Designing a Minibinder for a Magnetospirillum Cation Transporter

The target was a cation transporter from Magnetospirillum, possibly a single domain of it: MDKVAALEVRHRISLAGSAEIAAAALAGLPGLVQVEGRGQRLDLAYDLRLVNLDSILTVVRLAGIQPKTSMLARLHRAWIRFTDDNALSSATDPGHGCCSRPPKGR

The starting binder had this sequence: PEEAFEALRRIVERFMRIMEIMRELNKHMSPAMRMMVQMIMMMPYLILAYLAYRFEAEEEREEEKRRKKKTHHQ

Predicted structure:
Amino acid sequence: MDKVAALEVRHRISLAGSAEIAAAALAGLPGLVQVEGRGQRLDLAYDLRLVNLDSILTVVRLAGIQPKTSMLARLHRAWIRFTDDNALSSATDPGHGCCSRPPKGR
Amino acid sequence: PEEAFEALRRIVERFMRIMEIMRELNKHMSPAMRMMVQMIMMMPYLILAYLAYRFEAEEEREEEKRRKKKTHHQ
């Protein structure tokens, strides 16, 4: 039986409201490793096996905070979704499990 | 001008659609191919992000000038 390894990614998201309020609303969300809000920037660290960006943004919207809608902000989130999918696919690929090999010490 | 900004918007939207298509195609690629595709797409992403940043900063400055003109005119 293989041990479950966290697939942690870190991203910064621009909001159209208080990132501190959004961070408070995200407190305790399963899969969320770290959340820090400063001004209108939300710094996230989360486990892709448990949660994704869309789930996080749903909680943020429920708290009354909208993601920034500028062209740059939308492009950046699309890039995050693209790279998150690649990271998840690479970690779960059955033919290339470099991370499933026992580490040689430390 | 406004024509350059609208052209950039269309290019950014097309690039986002390409990324959505590539998300599906990447599921059928080896990890090495996925990494190569991501590296190739990183360059146009960075260029478009820089351009979007520049145009958005210019829009904010123009809006501030219009507010100052409107207030000054009164």

All structures and binding outcomes here were computed rather than measured.

Design 1. The binder swaps Arg34Gln and Glu56Leu, both in helix 2, were predicted to weaken binding greatly. Arg34 had formed a salt bridge with target Asp93 and a hydrogen bond to the Ser89 backbone, while Glu56 had hydrogen-bonded to target Ser70 and the backbone of Met71 and Leu72. Glutamine lacks the charge and leucine cannot make those bonds, which may explain why no reliable complex emerged. The starting binder remained the parent sequence.

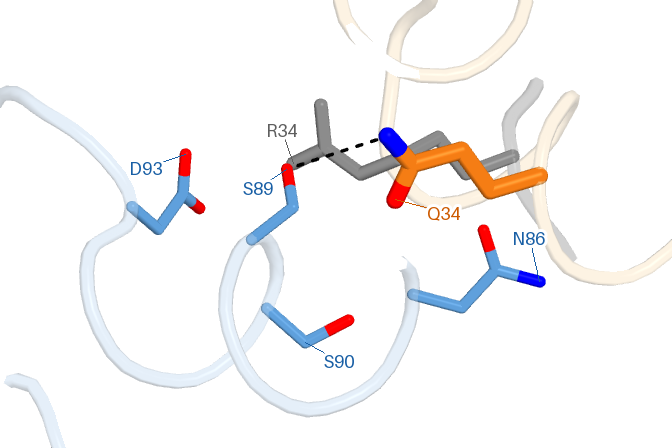
Arg34Gln near target Asn86, Ser89, Ser90 and Asp93, with the old side chain gray, the new one orange and the target blue. Only one of the repeated predictions is pictured each time, with dashes for its possible hydrogen bonds; the text follows the consensus of the predictions, so the two can differ.

Design 2. With Val12Asn in helix 1 and Gln38Ser in helix 2, the binder's predicted hold loosened. Asn12 kept valine's contact with target Leu75 but lost Met71. Ser38 still hydrogen-bonded to target Asn86 but no longer lay against Trp79, Phe82 and Thr83, and binder Arg34 lost its contact with Asn86. Keeping the hydrogen bond apparently could not make up for the lost packing.

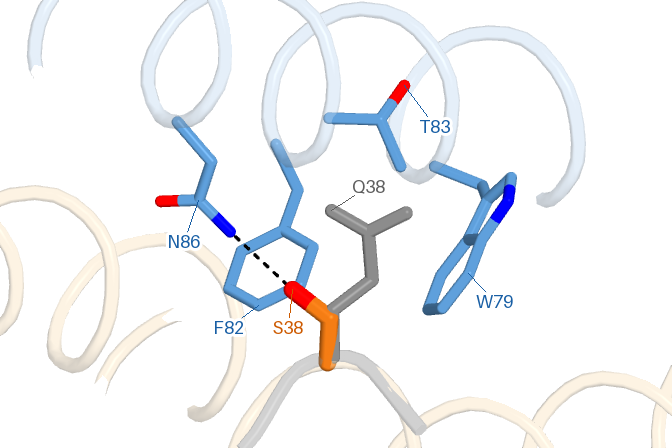
Gln38Ser beside target Trp79, Phe82, Thr83 and Asn86.

Design 3. Leu48Phe and Glu56Val in helix 2, compared with the parent sequence, produced far looser predicted binding. Leu48 had only grazed target Leu75, and the variant could not be placed with confidence. Valine cannot supply the hydrogen bonds of Glu56, though the bulkier phenylalanine may also have contributed.

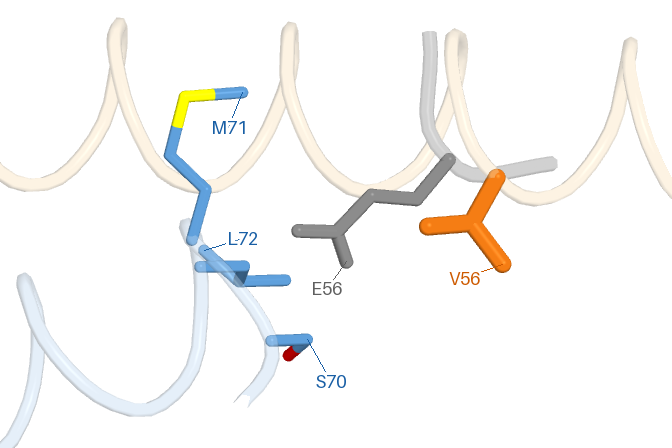
Glu56Val, overlaid on the parent's pose, near target Ser70, Met71 and Leu72.

Design 4. The binder was altered by Arg23Met in helix 1 and Tyr45Arg in helix 2. Its modelled grip loosened sharply, leaving no dependable structure of the complex. Arg23 had paired with target Asp85 and rested on Arg81 and Phe82. Tyr45 had covered target Leu75 and Trp79 and hydrogen-bonded to His76. Removing a salt bridge and putting a charge on a hydrophobic patch were both plausible causes.

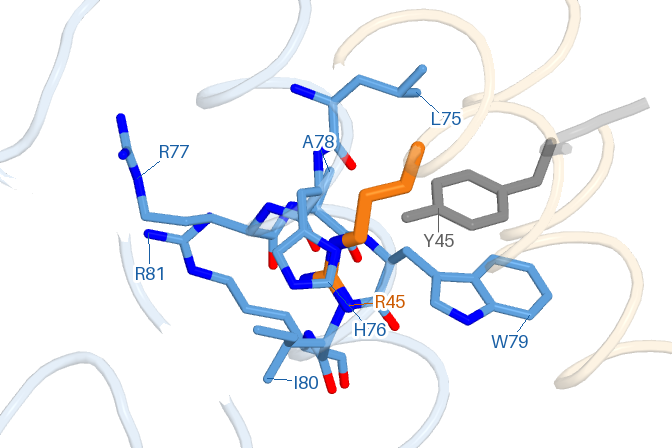
Tyr45Arg, overlaid on the parent's pose, near target Leu75, His76 and Trp79.

Design 5. Glu13Gln in helix 1 and Ala52Lys in helix 2 were expected to weaken binding greatly. Glu13 had scarcely reached target Arg74, whereas Gln13 touched Met71. Lys52 met target Met71 and Leu72, as alanine had. However, binder Phe5 and Leu8 lost Met71, and binder Met19 lost Phe82. The long, charged lysine may have displaced helix 1, although its effect was not tested alone.

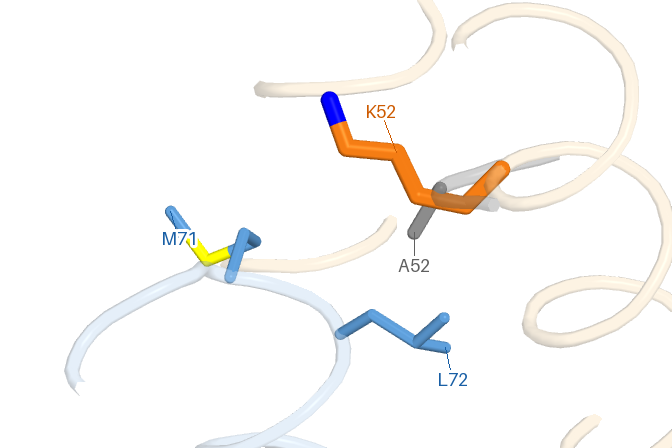
Ala52Lys beside target Met71 and Leu72.

Design 6. Once Glu13Tyr and Arg23Gln were present in helix 1, the predicted hold became much looser. No trustworthy binding arrangement was found. Position 13 had contributed little contact, so suspicion fell on neutral Gln23, which could not form a salt bridge with target Asp85. Interference from the large tyrosine remained possible.

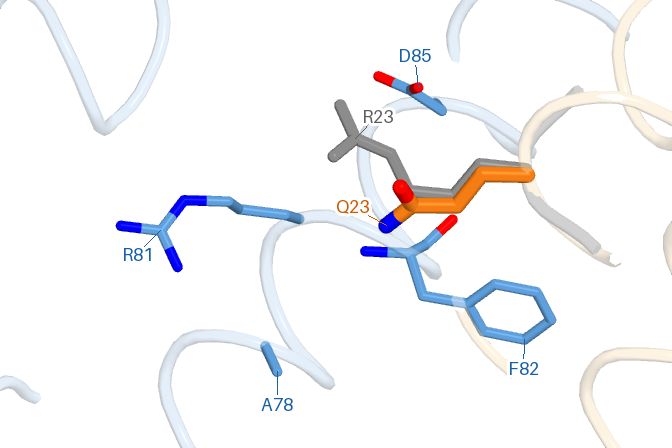
Arg23Gln, overlaid on the parent's pose, near target Arg81, Phe82 and Asp85.

Design 7. Relative to the parent sequence, Met16Gln in helix 1 and Gln38Phe in helix 2 gave far weaker computed binding. The variant's placement was uncertain. Met16 had lain across target Arg74, Leu75 and Ala78, a mostly nonpolar surface less suited to an amide. Phenylalanine at 38 could not hydrogen-bond to target Asn86 and may have crowded Trp79 and Phe82.

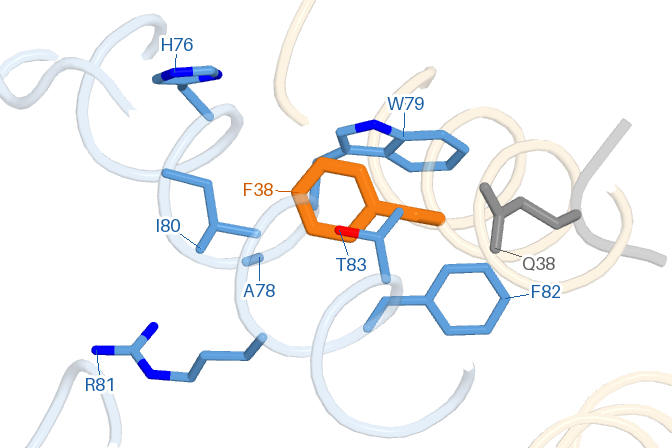
Gln38Phe, overlaid on the parent's pose, near target Trp79, Phe82 and Thr83.

Design 8. Helix 1 received Arg9Lys and Arg23Tyr, and the modelled grip loosened. Lys9 preserved the contact with target Met71. Tyr23 touched target Asp85 but lost the salt bridge and the packing on Arg81 and Phe82, making it the likelier cause. Binder Arg34 also lost its hydrogen bond to the Ser89 backbone.

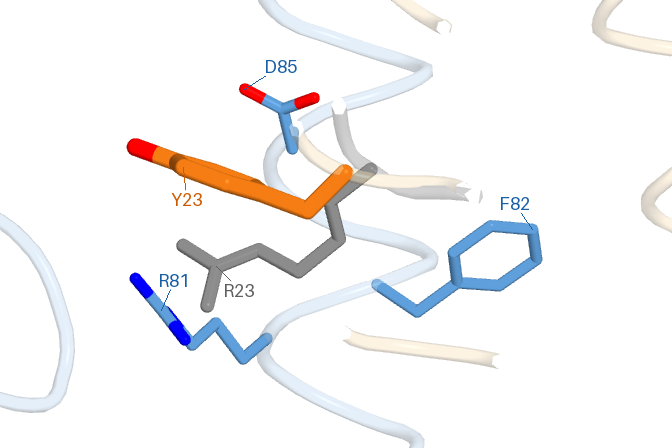
Arg23Tyr beside target Arg81, Phe82 and Asp85.

Design 9. Phe15Tyr in helix 1 and Met41Glu in helix 2 were predicted to weaken binding severely. Phe15 had rested on target Leu75, and Met41 on Trp79 and Phe82. Both swaps brought polar groups to hydrophobic contacts, and no credible complex formed. Burying glutamate's charge against aromatic rings was probably the costlier change.

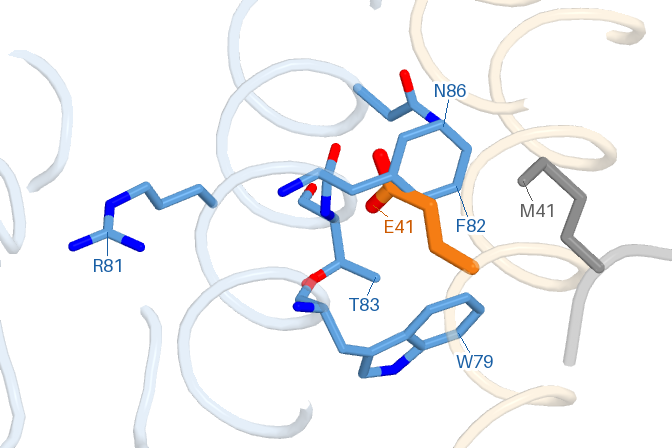
Met41Glu, overlaid on the parent's pose, near target Trp79 and Phe82.

Design 10. With Met39Ser and Met41Leu in helix 2, the predicted hold tightened. Position 39 made no lasting target contact before or after. Leu41 kept methionine's packing on target Trp79 and Phe82, while binder Arg34 lost its bond to the Ser89 backbone. The contacts therefore did not explain the gain. Leucine's lower flexibility may have helped, but neither swap could be credited alone. This design became the parent sequence.

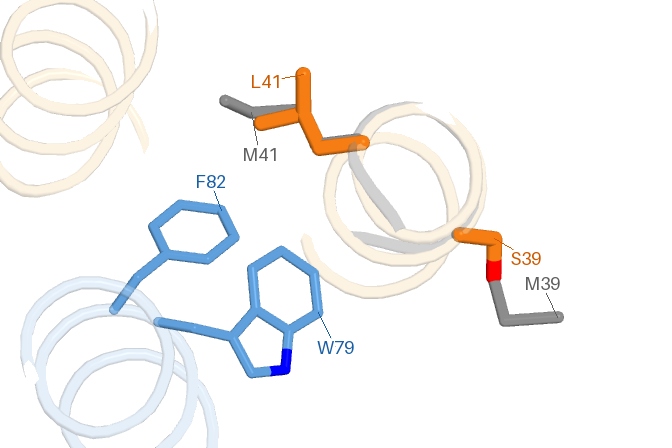
Met41Leu and Met39Ser, with target Trp79 and Phe82.

Design 11. Arg9Val and Asn26Leu in helix 1, compared with the new parent sequence, produced much looser predicted binding. The complex could not be modelled reliably. Arg9 had only brushed target Met71 in this parent, but Asn26 had hydrogen-bonded to target Asn86, which leucine cannot do. That loss may have mattered, as might valine's weaker preference for helices.

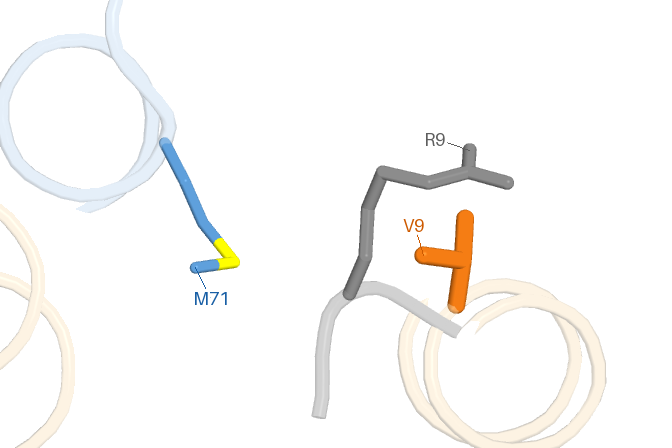
Arg9Val, overlaid on the parent's pose, near target Met71.

Design 12. The binder was altered by Asn26Leu in helix 1 and Glu56Asp in helix 2. Its computed grip loosened. Leu26 traded the hydrogen bond to target Asn86 for packing on Phe82. Asp56 kept glutamate's bonds to target Ser70 and the Met71 and Leu72 backbone, while its packing moved from Leu72 to Ser70 and Met71. The missing Asn86 bond seemed the likelier cause. Since this design also carried Leu26, that swap alone probably did not account for the larger drop in design 11.

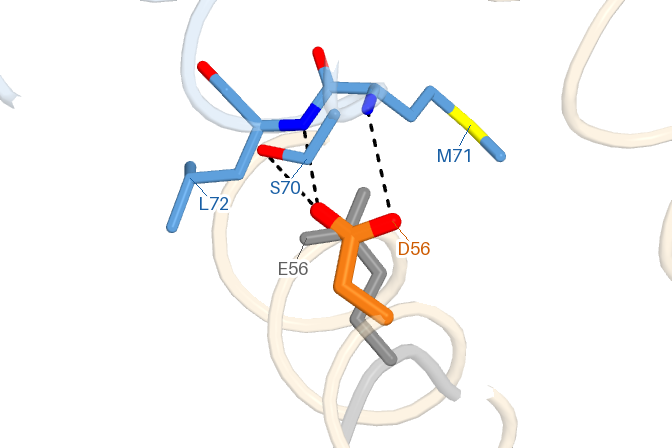
Glu56Asp beside target Ser70, Met71 and Leu72.

Design 13. Met19Tyr and Met22Lys in helix 1 were expected to weaken binding greatly. Met19 had nestled against target Ala78 and Trp79, and Met22 against Phe82. The variant had no convincing placement. A bulky ring and a charged side chain may each have been a poor fit for this hydrophobic stretch.

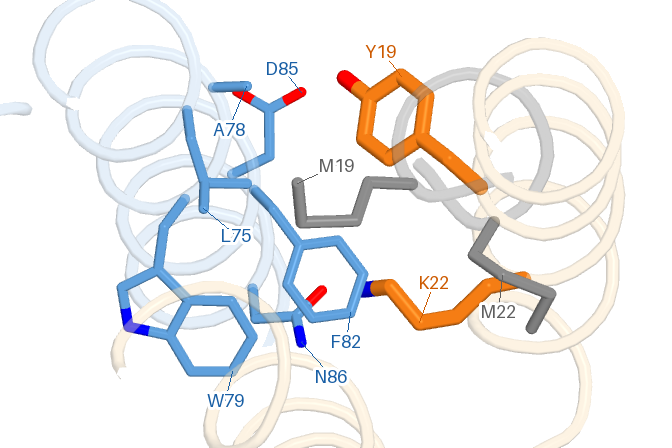
Met19Tyr and Met22Lys, overlaid on the parent's pose, near target Ala78, Trp79 and Phe82.

Design 14. When Leu8Glu in helix 1 and Arg34Leu in helix 2 were present, the predicted hold loosened drastically. How the variant would sit was unclear. Glutamate put a charge where Leu8 had touched target Met71. Leucine removed the salt bridge to target Asp93, made by an arginine that also lay along Asn86 and Ser89. Either mismatch could have been responsible.

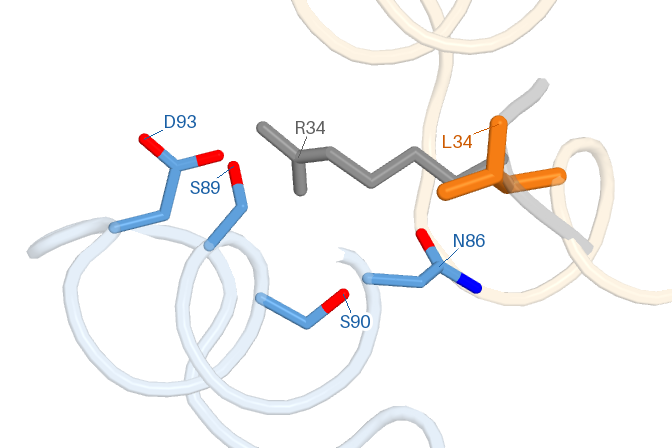
Arg34Leu near target Asn86, Ser89, Ser90 and Asp93.

Design 15. Against the parent sequence, Arg23Tyr in helix 1 and Met42Tyr in helix 2 gave far looser modelled binding. Tyr23 touched target Arg81 and Asp85 but lost the salt bridge and the Phe82 contact. Tyr42 packed on target Trp79, as methionine had. Elsewhere, binder Arg34 lost its salt bridge to Asp93, and binder Tyr45 touched His76 without hydrogen-bonding to it. The drop exceeded that of design 8, which also carried Tyr23, suggesting that Tyr42 added to the disruption, although the parents differed.

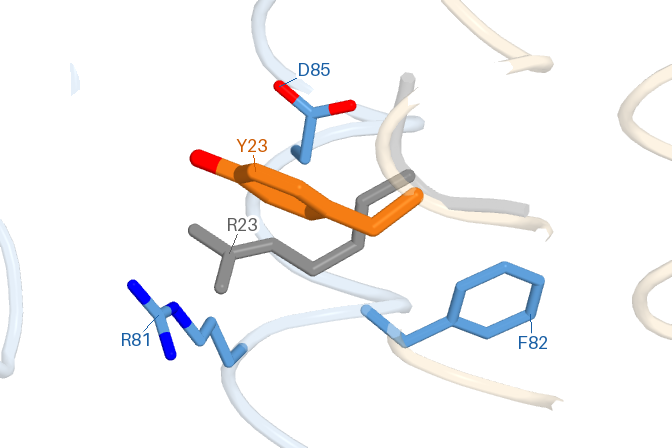
Arg23Tyr beside target Arg81, Phe82 and Asp85.

Design 16. The binder received Met19Leu in helix 1 and Ala32Glu in helix 2, and its predicted grip tightened. Leu19 kept the contacts with target Ala78 and Trp79 and reached Phe82, which Met19 had touched in the starting binder but not in this parent. Neither residue at 32 engaged the target consistently. Better hydrophobic packing was a reasonable inference, though an indirect benefit from Glu32 could not be excluded. This design became the parent sequence.

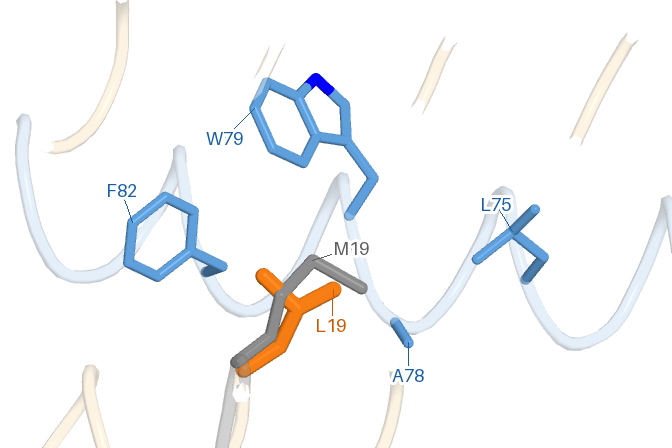
Met19Leu beside target Leu75, Ala78, Trp79 and Phe82.

Design 17. Asn26Leu and Glu56Asp, applied to this new parent sequence, were predicted to weaken binding. Glu56 had now only skimmed target Lys68, Ser70 and Leu72, whereas Asp56 hydrogen-bonded to Ser70 and the Met71 and Leu72 backbone. Leu26 packed on target Phe82 and Asn86 but gave up the hydrogen bond to Asn86. As in design 12, that loss was the likelier cause, and the added bonds at 56 did not rescue the pair.

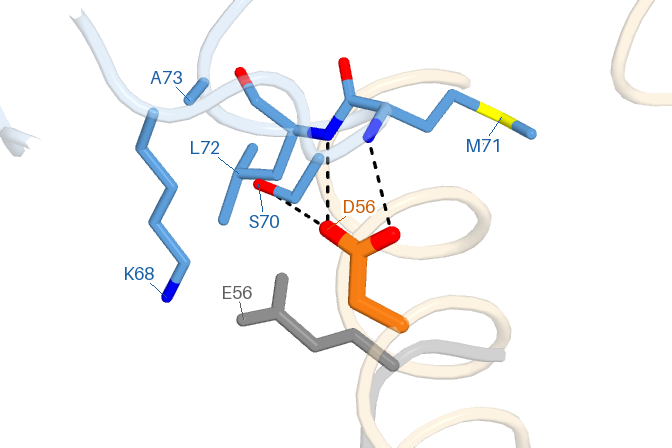
Glu56Asp near target Lys68, Ser70, Met71 and Leu72.

Design 16 was the best overall, carrying Met19Leu, Ala32Glu, Met39Ser and Met41Leu. It had a confidently modelled interface and was predicted to bind more tightly than the starting binder.

Its sequence was: PEEAFEALRRIVERFMRILEIMRELNKHMSPEMRMMVQSILMMPYLILAYLAYRFEAEEEREEEKRRKKKTHHQ

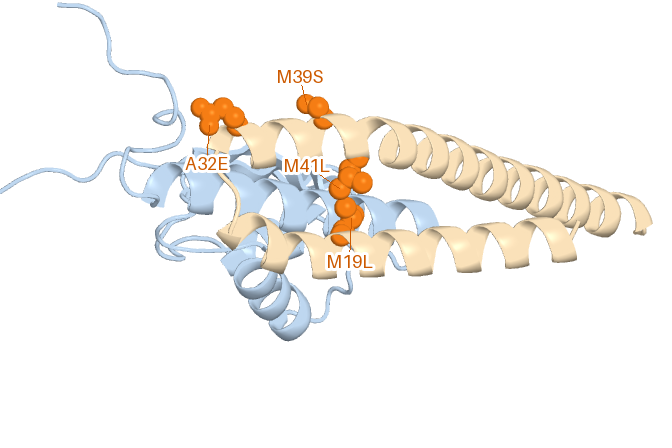
The whole final complex, with the target pale blue, the binder pale orange and the side chains that differ from the start as orange spheres.

For this target, the predictions favored a hydrophobic face of well-fitted side chains. Binder Leu19 and Leu41 met target Trp79 and Phe82, supported by Met22 and Met42. Binder Phe5, Leu8, Val12, Phe15, Met16, the small Ala52 and Tyr53 covered the patch formed by target Met71, Leu72 and Leu75.

Among polar contacts, the predictions favored arginines at binder positions 23 and 34, paired with target Asp85 and Asp93. They also favored Asn26 and Gln38 for hydrogen bonds to target Asn86, and Tyr45 for packing on Leu75 and Trp79 while bonding to His76. Position 56 was less clear: glutamate made little contact in the final design, yet every design that replaced it fared worse.

The changes to avoid were charged or more polar groups on the hydrophobic face, bulky aromatics at positions 19, 38 and 42, and loss of either salt bridge or of the bonds to Asn86. Because every swap was made as part of a pair, these preferences for individual positions remained inferences.